# Changes to a minibinder against a WYL domain-containing protein

The target was a WYL domain-containing protein from a marine sediment metagenome.

Target sequence: MKLYNIASSLILEVASRNDIMDGMHQRRIMELYYDDDEDPGGKGRRWIQMYCYGISKAGNDVVRVYQVGGDTKTIQPGWKLFRVDRMNNLRKLSGTFDESKPLFNPNGDKDMINIHYITQFDN

Starting binder sequence: DEEDLDEETREELEEFRRRANRIFTALFMLAEALAEDGDSSGHNAVMRISDAFGVVVKRREEEIRRQ

Computed backbone of the complex, before any changes:
């Protein structure tokens, strides 16, 4: 192991499709670092529930999330639309969620032209 | 919506949000600690408390926007 690898304590790794699908299938609360160019004070660690994964009208891979904690300049808890290419170091936490939040659309998302997966809930 | 807010109102709203966001973060950290200990019932209860606090926060935001 080279010393420069030890000194590099923060390595940013963009979320993969598999990371997102695994967390969504298990309905796990997730931690990530979000690189938000439009809200510089909002860069940092976020804790989220992932609800809808697809392609935006702009052609980006995106996830509709409900943020339950962490850094943001806007209010939380609340709905946000994350670009996958700005989601770093996505990992599962111990907590889960068994009920959807108000205003969840189980049939799609108005800001997506293609849906990869929608989180499933038991009724 | 925020597009018609004057500067003083926008600053007050942002300051209130910062304060509220610290509380939401603390509540989540407690909820996750409970889940790590295997107390899923406690985790869920704290998450419901956070949601209820969110209702109060949204009401206060509306009051700030209309003053």
């Amino acid at each position: 192991m080279k010393l420069y690898n030890i000194a590099s304590s923060l390595i940013l790794e963009v979320a993969s499709r598999n990371d997102i699908m695994d967390g969504m299938h298990q309905r796990r609360i997730m931690e990530l670092y979000y690189d938000d160019d439009e809200d510089p004070g909002g860069k940092g660690r976020r804790w989220i529930q992932m609800y809808c994964y697809g392609i935006s009208k702009a052609g980006n891979d995106v996830v509709r999330v409900y943020q339950v904690g962490g850094d943001t300049k806007t209010i939380q808890p609340g709905w946000k639309l994350f670009r996958v290419d700005r989601m770093n170091n996505l990992r599962k936490l111990s907590g889960t969620f068994d009920e959807s939040k108000p205003l969840f659309n189980p049939n799609g998302d108005k800001d997506m032209i293609n849906i990869h997966y929608i989180t499933q809930f038991d009724n | 919506d925020e597009e018609d807010l004057d500067e003083e109102t926008r600053e007050e709203l942002e300051e209130f949000r910062r304060r509220a966001n610290r509380i939401f973060t603390a509540l989540f950290m407690l909820a996750e600690a409970l889940a790590e200990d295997g107390d899923s019932s406690g985790h869920n209860a704290v998450m419901r408390i956070s949601d209820a606090f969110g209702v109060v926060v949204k009401r206060r935001e509306e009051e700030i926007r209309r003053q």

All structures and outcomes were computed rather than measured, and real binding may differ.

(1) In terms of predicted binding, a binder with histidine in place of Glu32, valine in place of Ala35 and tryptophan in place of Asp51 was a large step backward. His32 still touched target Leu93 but lacked glutamate's hydrogen bonds to the Ser94 and Gly95 backbone, while Val35 reached target Gly95 as well as Ser94. Trp51 traded a salt bridge with target Lys101 for packing against Tyr66, Lys101 and Pro102. The new contacts apparently did not repay the polar ones lost.

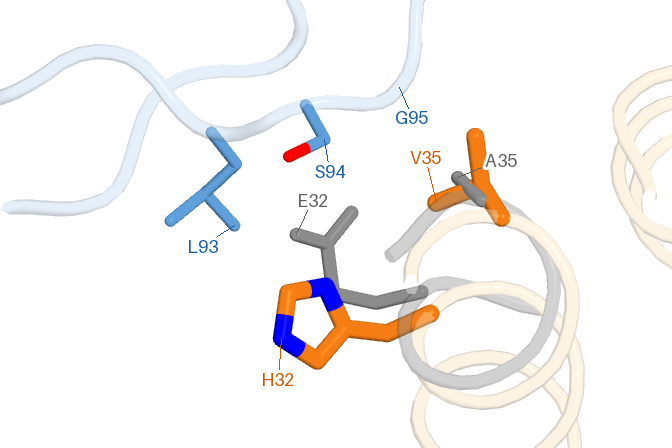
Changes to His32 and Val35 beside target Leu93, Ser94 and Gly95, with old side chains gray, new ones orange and target residues blue. Each close-up shows one of several predicted models, with close polar atoms joined by dashes; some don't hold up in repeat predictions, and the text doesn't count them.

(2) The variant with aspartate in place of Ala20, glycine in place of Ala35 and proline in place of Asp51 was predicted to be strongly affinity-lowering. It could not be placed reliably on the target. Glycine and proline both tend to destabilize helices, which may have contributed.

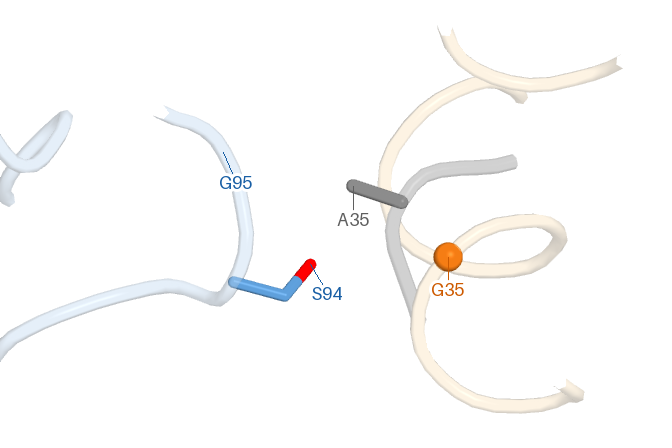
The change to Gly35 beside target Ser94 and Gly95.

(3) With lysine in place of His43, the binder's modelled hold was much weaker. His43 had rested against target Gly95, and the variant had no dependable binding position. A compact ring may suit this loop better than a long, charged chain.

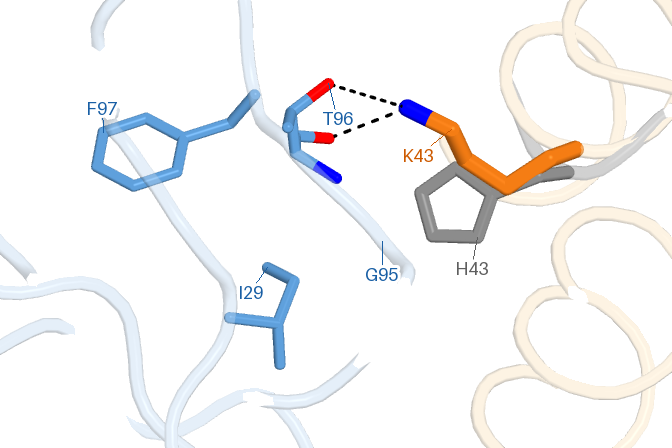
The change to Lys43 near target Gly95, Thr96 and Phe97.

(4) For predicted binding, tryptophan in place of both Phe28 and Met29, with histidine in place of Asn44, was a major setback. Phe28 had nestled among target Ile29, Trp47, Val68 and Leu93, with Met29 also against Trp47. No clear complex emerged, perhaps because the larger rings overfilled this hydrophobic patch.

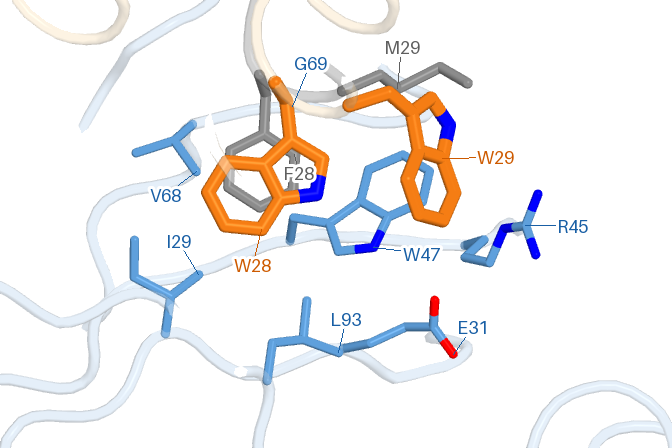
Changes to Trp28 and Trp29 near target Ile29, Trp47, Val68 and Leu93.

(5) Leucine in place of both Asn21 and Thr25, with glutamine in place of Glu36, was computed to lower affinity sharply. Asn21 had hydrogen-bonded to the target backbone at Thr74 and Gln76, and Thr25 at Gly70. Leucine side chains cannot form such bonds, a plausible reason for the decline, although Leu25 still lay against target Trp47.

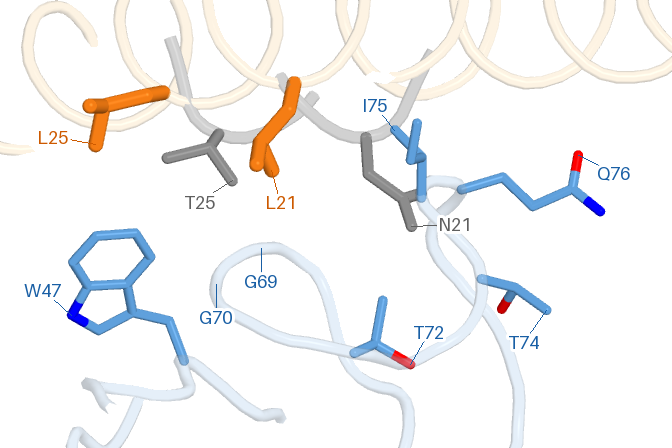
Changes to Leu21 and Leu25 near target Trp47, Gly70, Thr74 and Gln76.

(6) With asparagine in place of Thr25, the binder's predicted hold was stronger. Asn25 kept the contact with target Trp47 and the backbone hydrogen bond to Gly70, and added packing against Gly70 and a hydrogen bond to Gln76. Its amide probably helped by bridging both polar partners. This variant became the parent sequence.

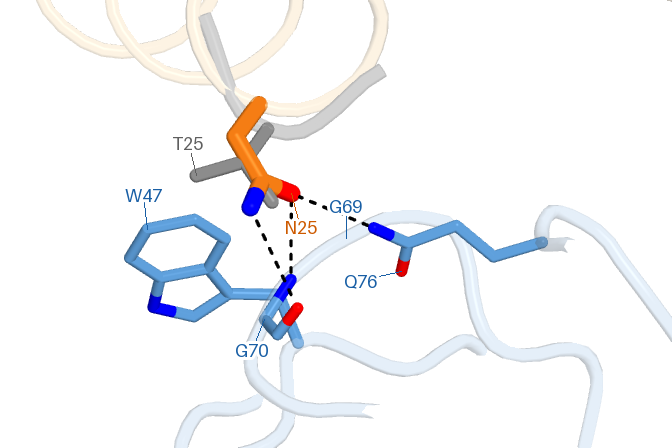
The change to Asn25 beside target Trp47, Gly70 and Gln76.

(7) In terms of computed binding, leucine in place of Phe28, threonine in place of His43 and tyrosine in place of Asp51 fell far below the parent sequence. The bound arrangement was uncertain. Possible causes included losing the ring in the hydrophobic patch, His43's hydrogen bond to the target Thr96 backbone, or the salt bridge to target Lys101.

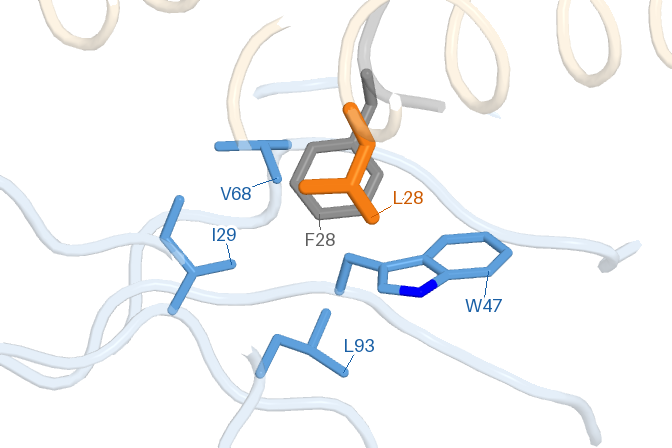
The change to Leu28 among target Ile29, Trp47, Val68 and Leu93.

(8) The variant with methionine in place of Asn21, valine in place of Glu32 and alanine in place of Met47 was modelled as severely affinity-lowering. The changes removed side chains that had hydrogen-bonded to the backbone of target Thr74, Ser94 and Gly95, and shortened the one touching Val68. No trustworthy complex was available to show which loss mattered.

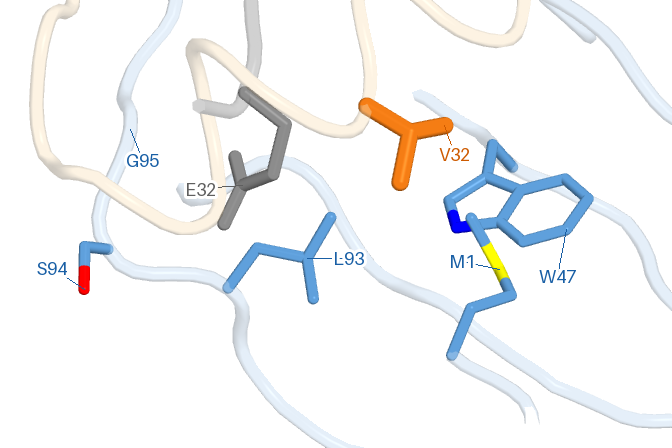
The change to Val32 near target Leu93, Ser94 and Gly95.

(9) With valine in place of Ala20, alanine in place of Phe28 and glutamine in place of Glu32, the expected hold was far weaker. Val20, like alanine, only grazed target Ile75. Ala28 retained target Trp47 but lost Ile29, Val68 and Leu93, and Gln32 kept only target Leu93. Vacating the hydrophobic patch was probably part of the cost.

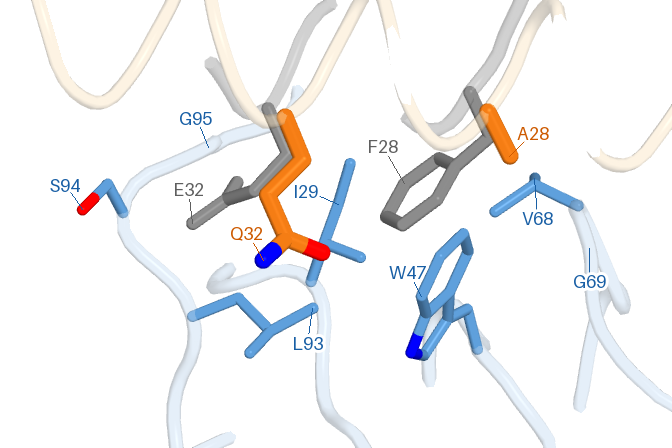
Changes to Ala28 and Gln32 near target Ile29, Trp47, Val68 and Leu93.

(10) For predicted binding, lysine in place of Arg17, aspartate in place of Asn21 and proline in place of Asp51 was a step backward. Lys17 exchanged contact with target Ile75 for packing against Lys73 and Thr74 and backbone hydrogen bonds to Thr72 and Thr74. Asp21 bonded to target Gln76 rather than Thr74, and Pro51 gave up the salt bridge. The losses, or helix strain from proline, seemingly outweighed the gains.

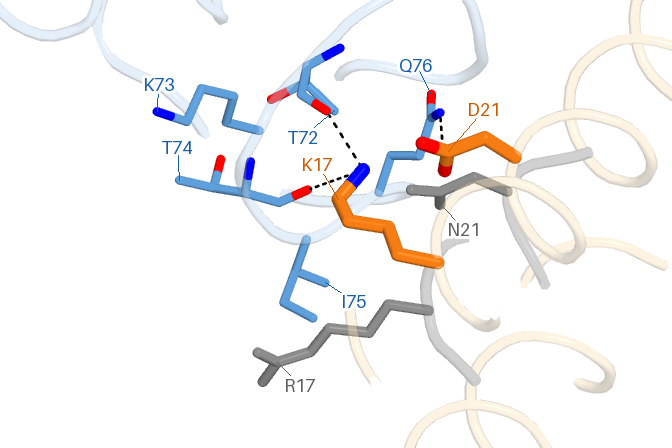
Changes to Lys17 and Asp21 along target Thr72 to Gln76.

(11) Tyrosine in place of both Ala35 and Met47, with leucine in place of His43, was predicted to reduce affinity greatly. The replaced residues had contacted target Val68 and the Ser94 to Thr96 loop. The variant found no well-defined position, possibly because the tyrosines crowded the interface or leucine could not replace histidine's hydrogen bond.

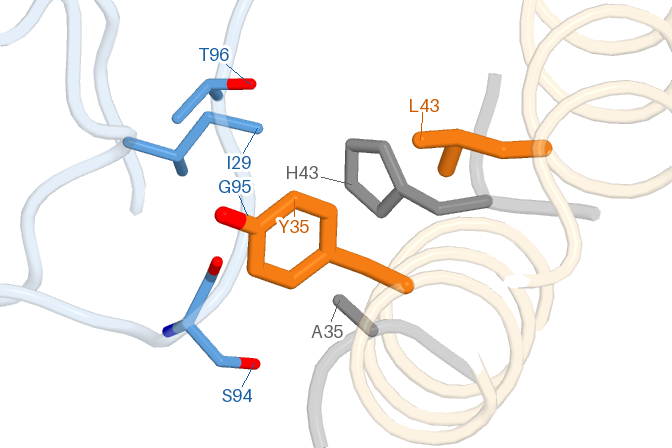
Changes to Tyr35 and Leu43 near target Ser94, Gly95 and Thr96.

(12) With methionine in place of Arg48, the modelled hold was essentially unchanged. Neither side chain touched the target consistently, which probably explained the indifference. The parent sequence kept arginine.

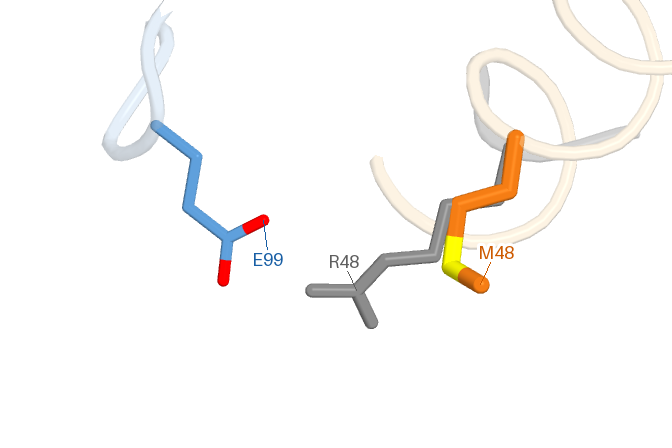
The change to Met48, shown with target Glu99.

(13) In terms of expected binding, leucine in place of Ala35 was a large loss. Alanine had sat against target Ser94, and the variant could not be positioned with confidence. This single change suggested little room for bulk beside that loop.

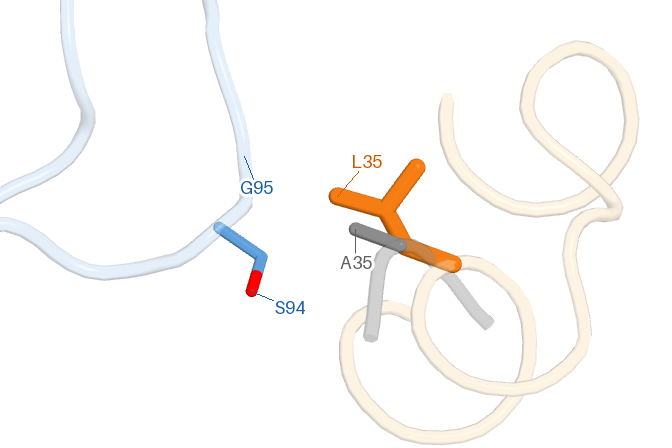
The change to Leu35 beside target Ser94 and Gly95.

(14) The variant with valine in place of Phe24, phenylalanine in place of Glu32 and glutamate in place of Asp51 was predicted to be affinity-enhancing. Val24 stayed against target Gln76 and Pro77. Phe32 gave up the backbone hydrogen bonds to target Ser94 and Gly95 but reached Leu3 as well as Leu93, hydrophobic compensation that histidine and glutamine had apparently lacked. Glu51 kept the salt bridge with target Lys101 and also packed against it.

Elsewhere, binder Asn21 gained a hydrogen bond to the target Thr72 backbone, binder Glu36 bonded to target Ser94, and binder Lys58 met target Ile75. Some packing disappeared, including that of binder Met29 against target Trp47. No single change could be credited, and all three entered the parent sequence.

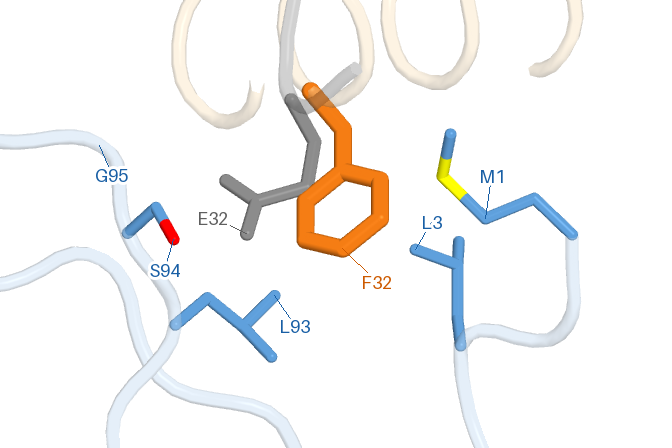
The change to Phe32 near target Leu3, Leu93 and Ser94.

(15) With leucine in place of each of Val24, Lys58 and Glu61, the computed hold was much weaker. Lys58 and Glu61 had both touched target Ile75, and Lys58 had hydrogen-bonded to the target Pro77 backbone. Losing that bond may have mattered, but the variant's placement was too uncertain to tell.

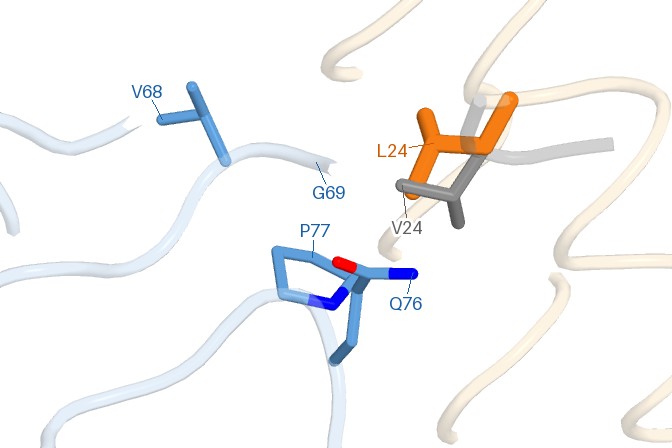
The change to Leu24 near target Val68, Gln76 and Pro77.

(16) For predicted binding, histidine in place of Asn25, glutamine in place of Ala35 and arginine in place of Asn44 was a steep decline. No reliable complex resulted. Asn44 had only brushed the target, so the likelier causes were loss of the Asn25 bridge between target Gly70 and Gln76, or crowding at target Ser94.

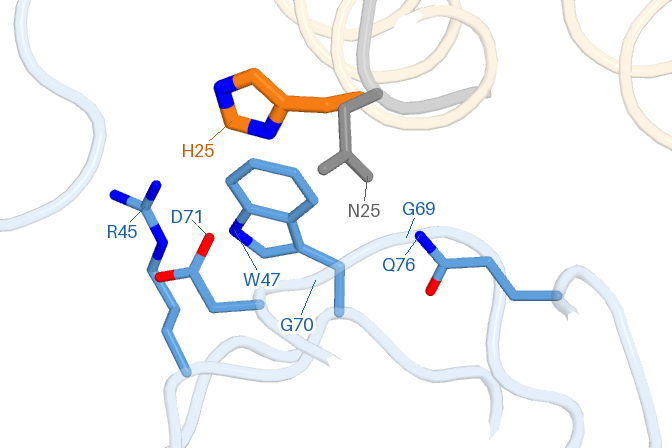
The change to His25, overlaid on the parent's pose, near target Trp47, Gly70 and Gln76.

The best design was variant 14, which carried Val24, Asn25, Phe32 and Glu51 and was predicted to bind far better than the starting binder, with a confidently modelled interface.

Final binder sequence: DEEDLDEETREELEEFRRRANRIVNALFMLAFALAEDGDSSGHNAVMRISEAFGVVVKRREEEIRRQ

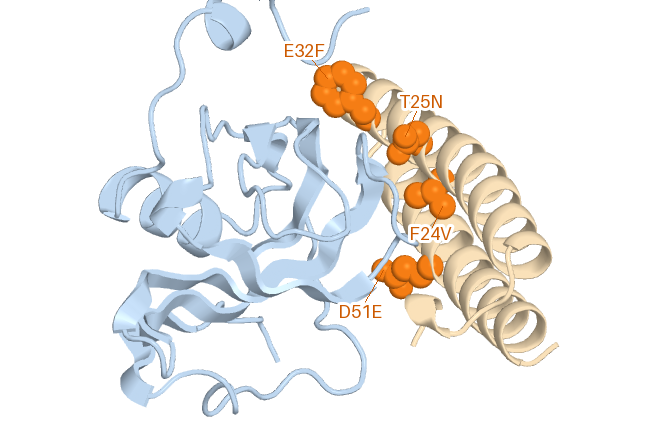
The final complex, with the target pale blue, the binder pale orange and side chains that differ from the start as orange spheres.

The predictions favored a first helix that paired polar recognition of a loop with hydrophobic packing. Amides at binder positions 21 and 25 bonded to the target's Gly70 to Gln76 stretch, and Asn25 was the only gain traced to a single change. Binder Phe28 covered target Ile29, Trp47, Val68 and Leu93, binder Phe32 extended that packing to target Leu3, and valine sufficed at binder position 24. On the second helix, the favored design kept His43 at target Thr96, Met47 at target Val68, an acidic residue at position 51 opposite target Lys101, and Lys58 and Glu61 at target Ile75.

The predictions most directly disfavored leucine in place of the binder's small Ala35 and lysine in place of its His43. Less certainly, because the evidence came from combined changes, they also argued against resizing Phe28, nonpolar side chains at positions 21 and 25, and proline or glycine substitutions within the helices.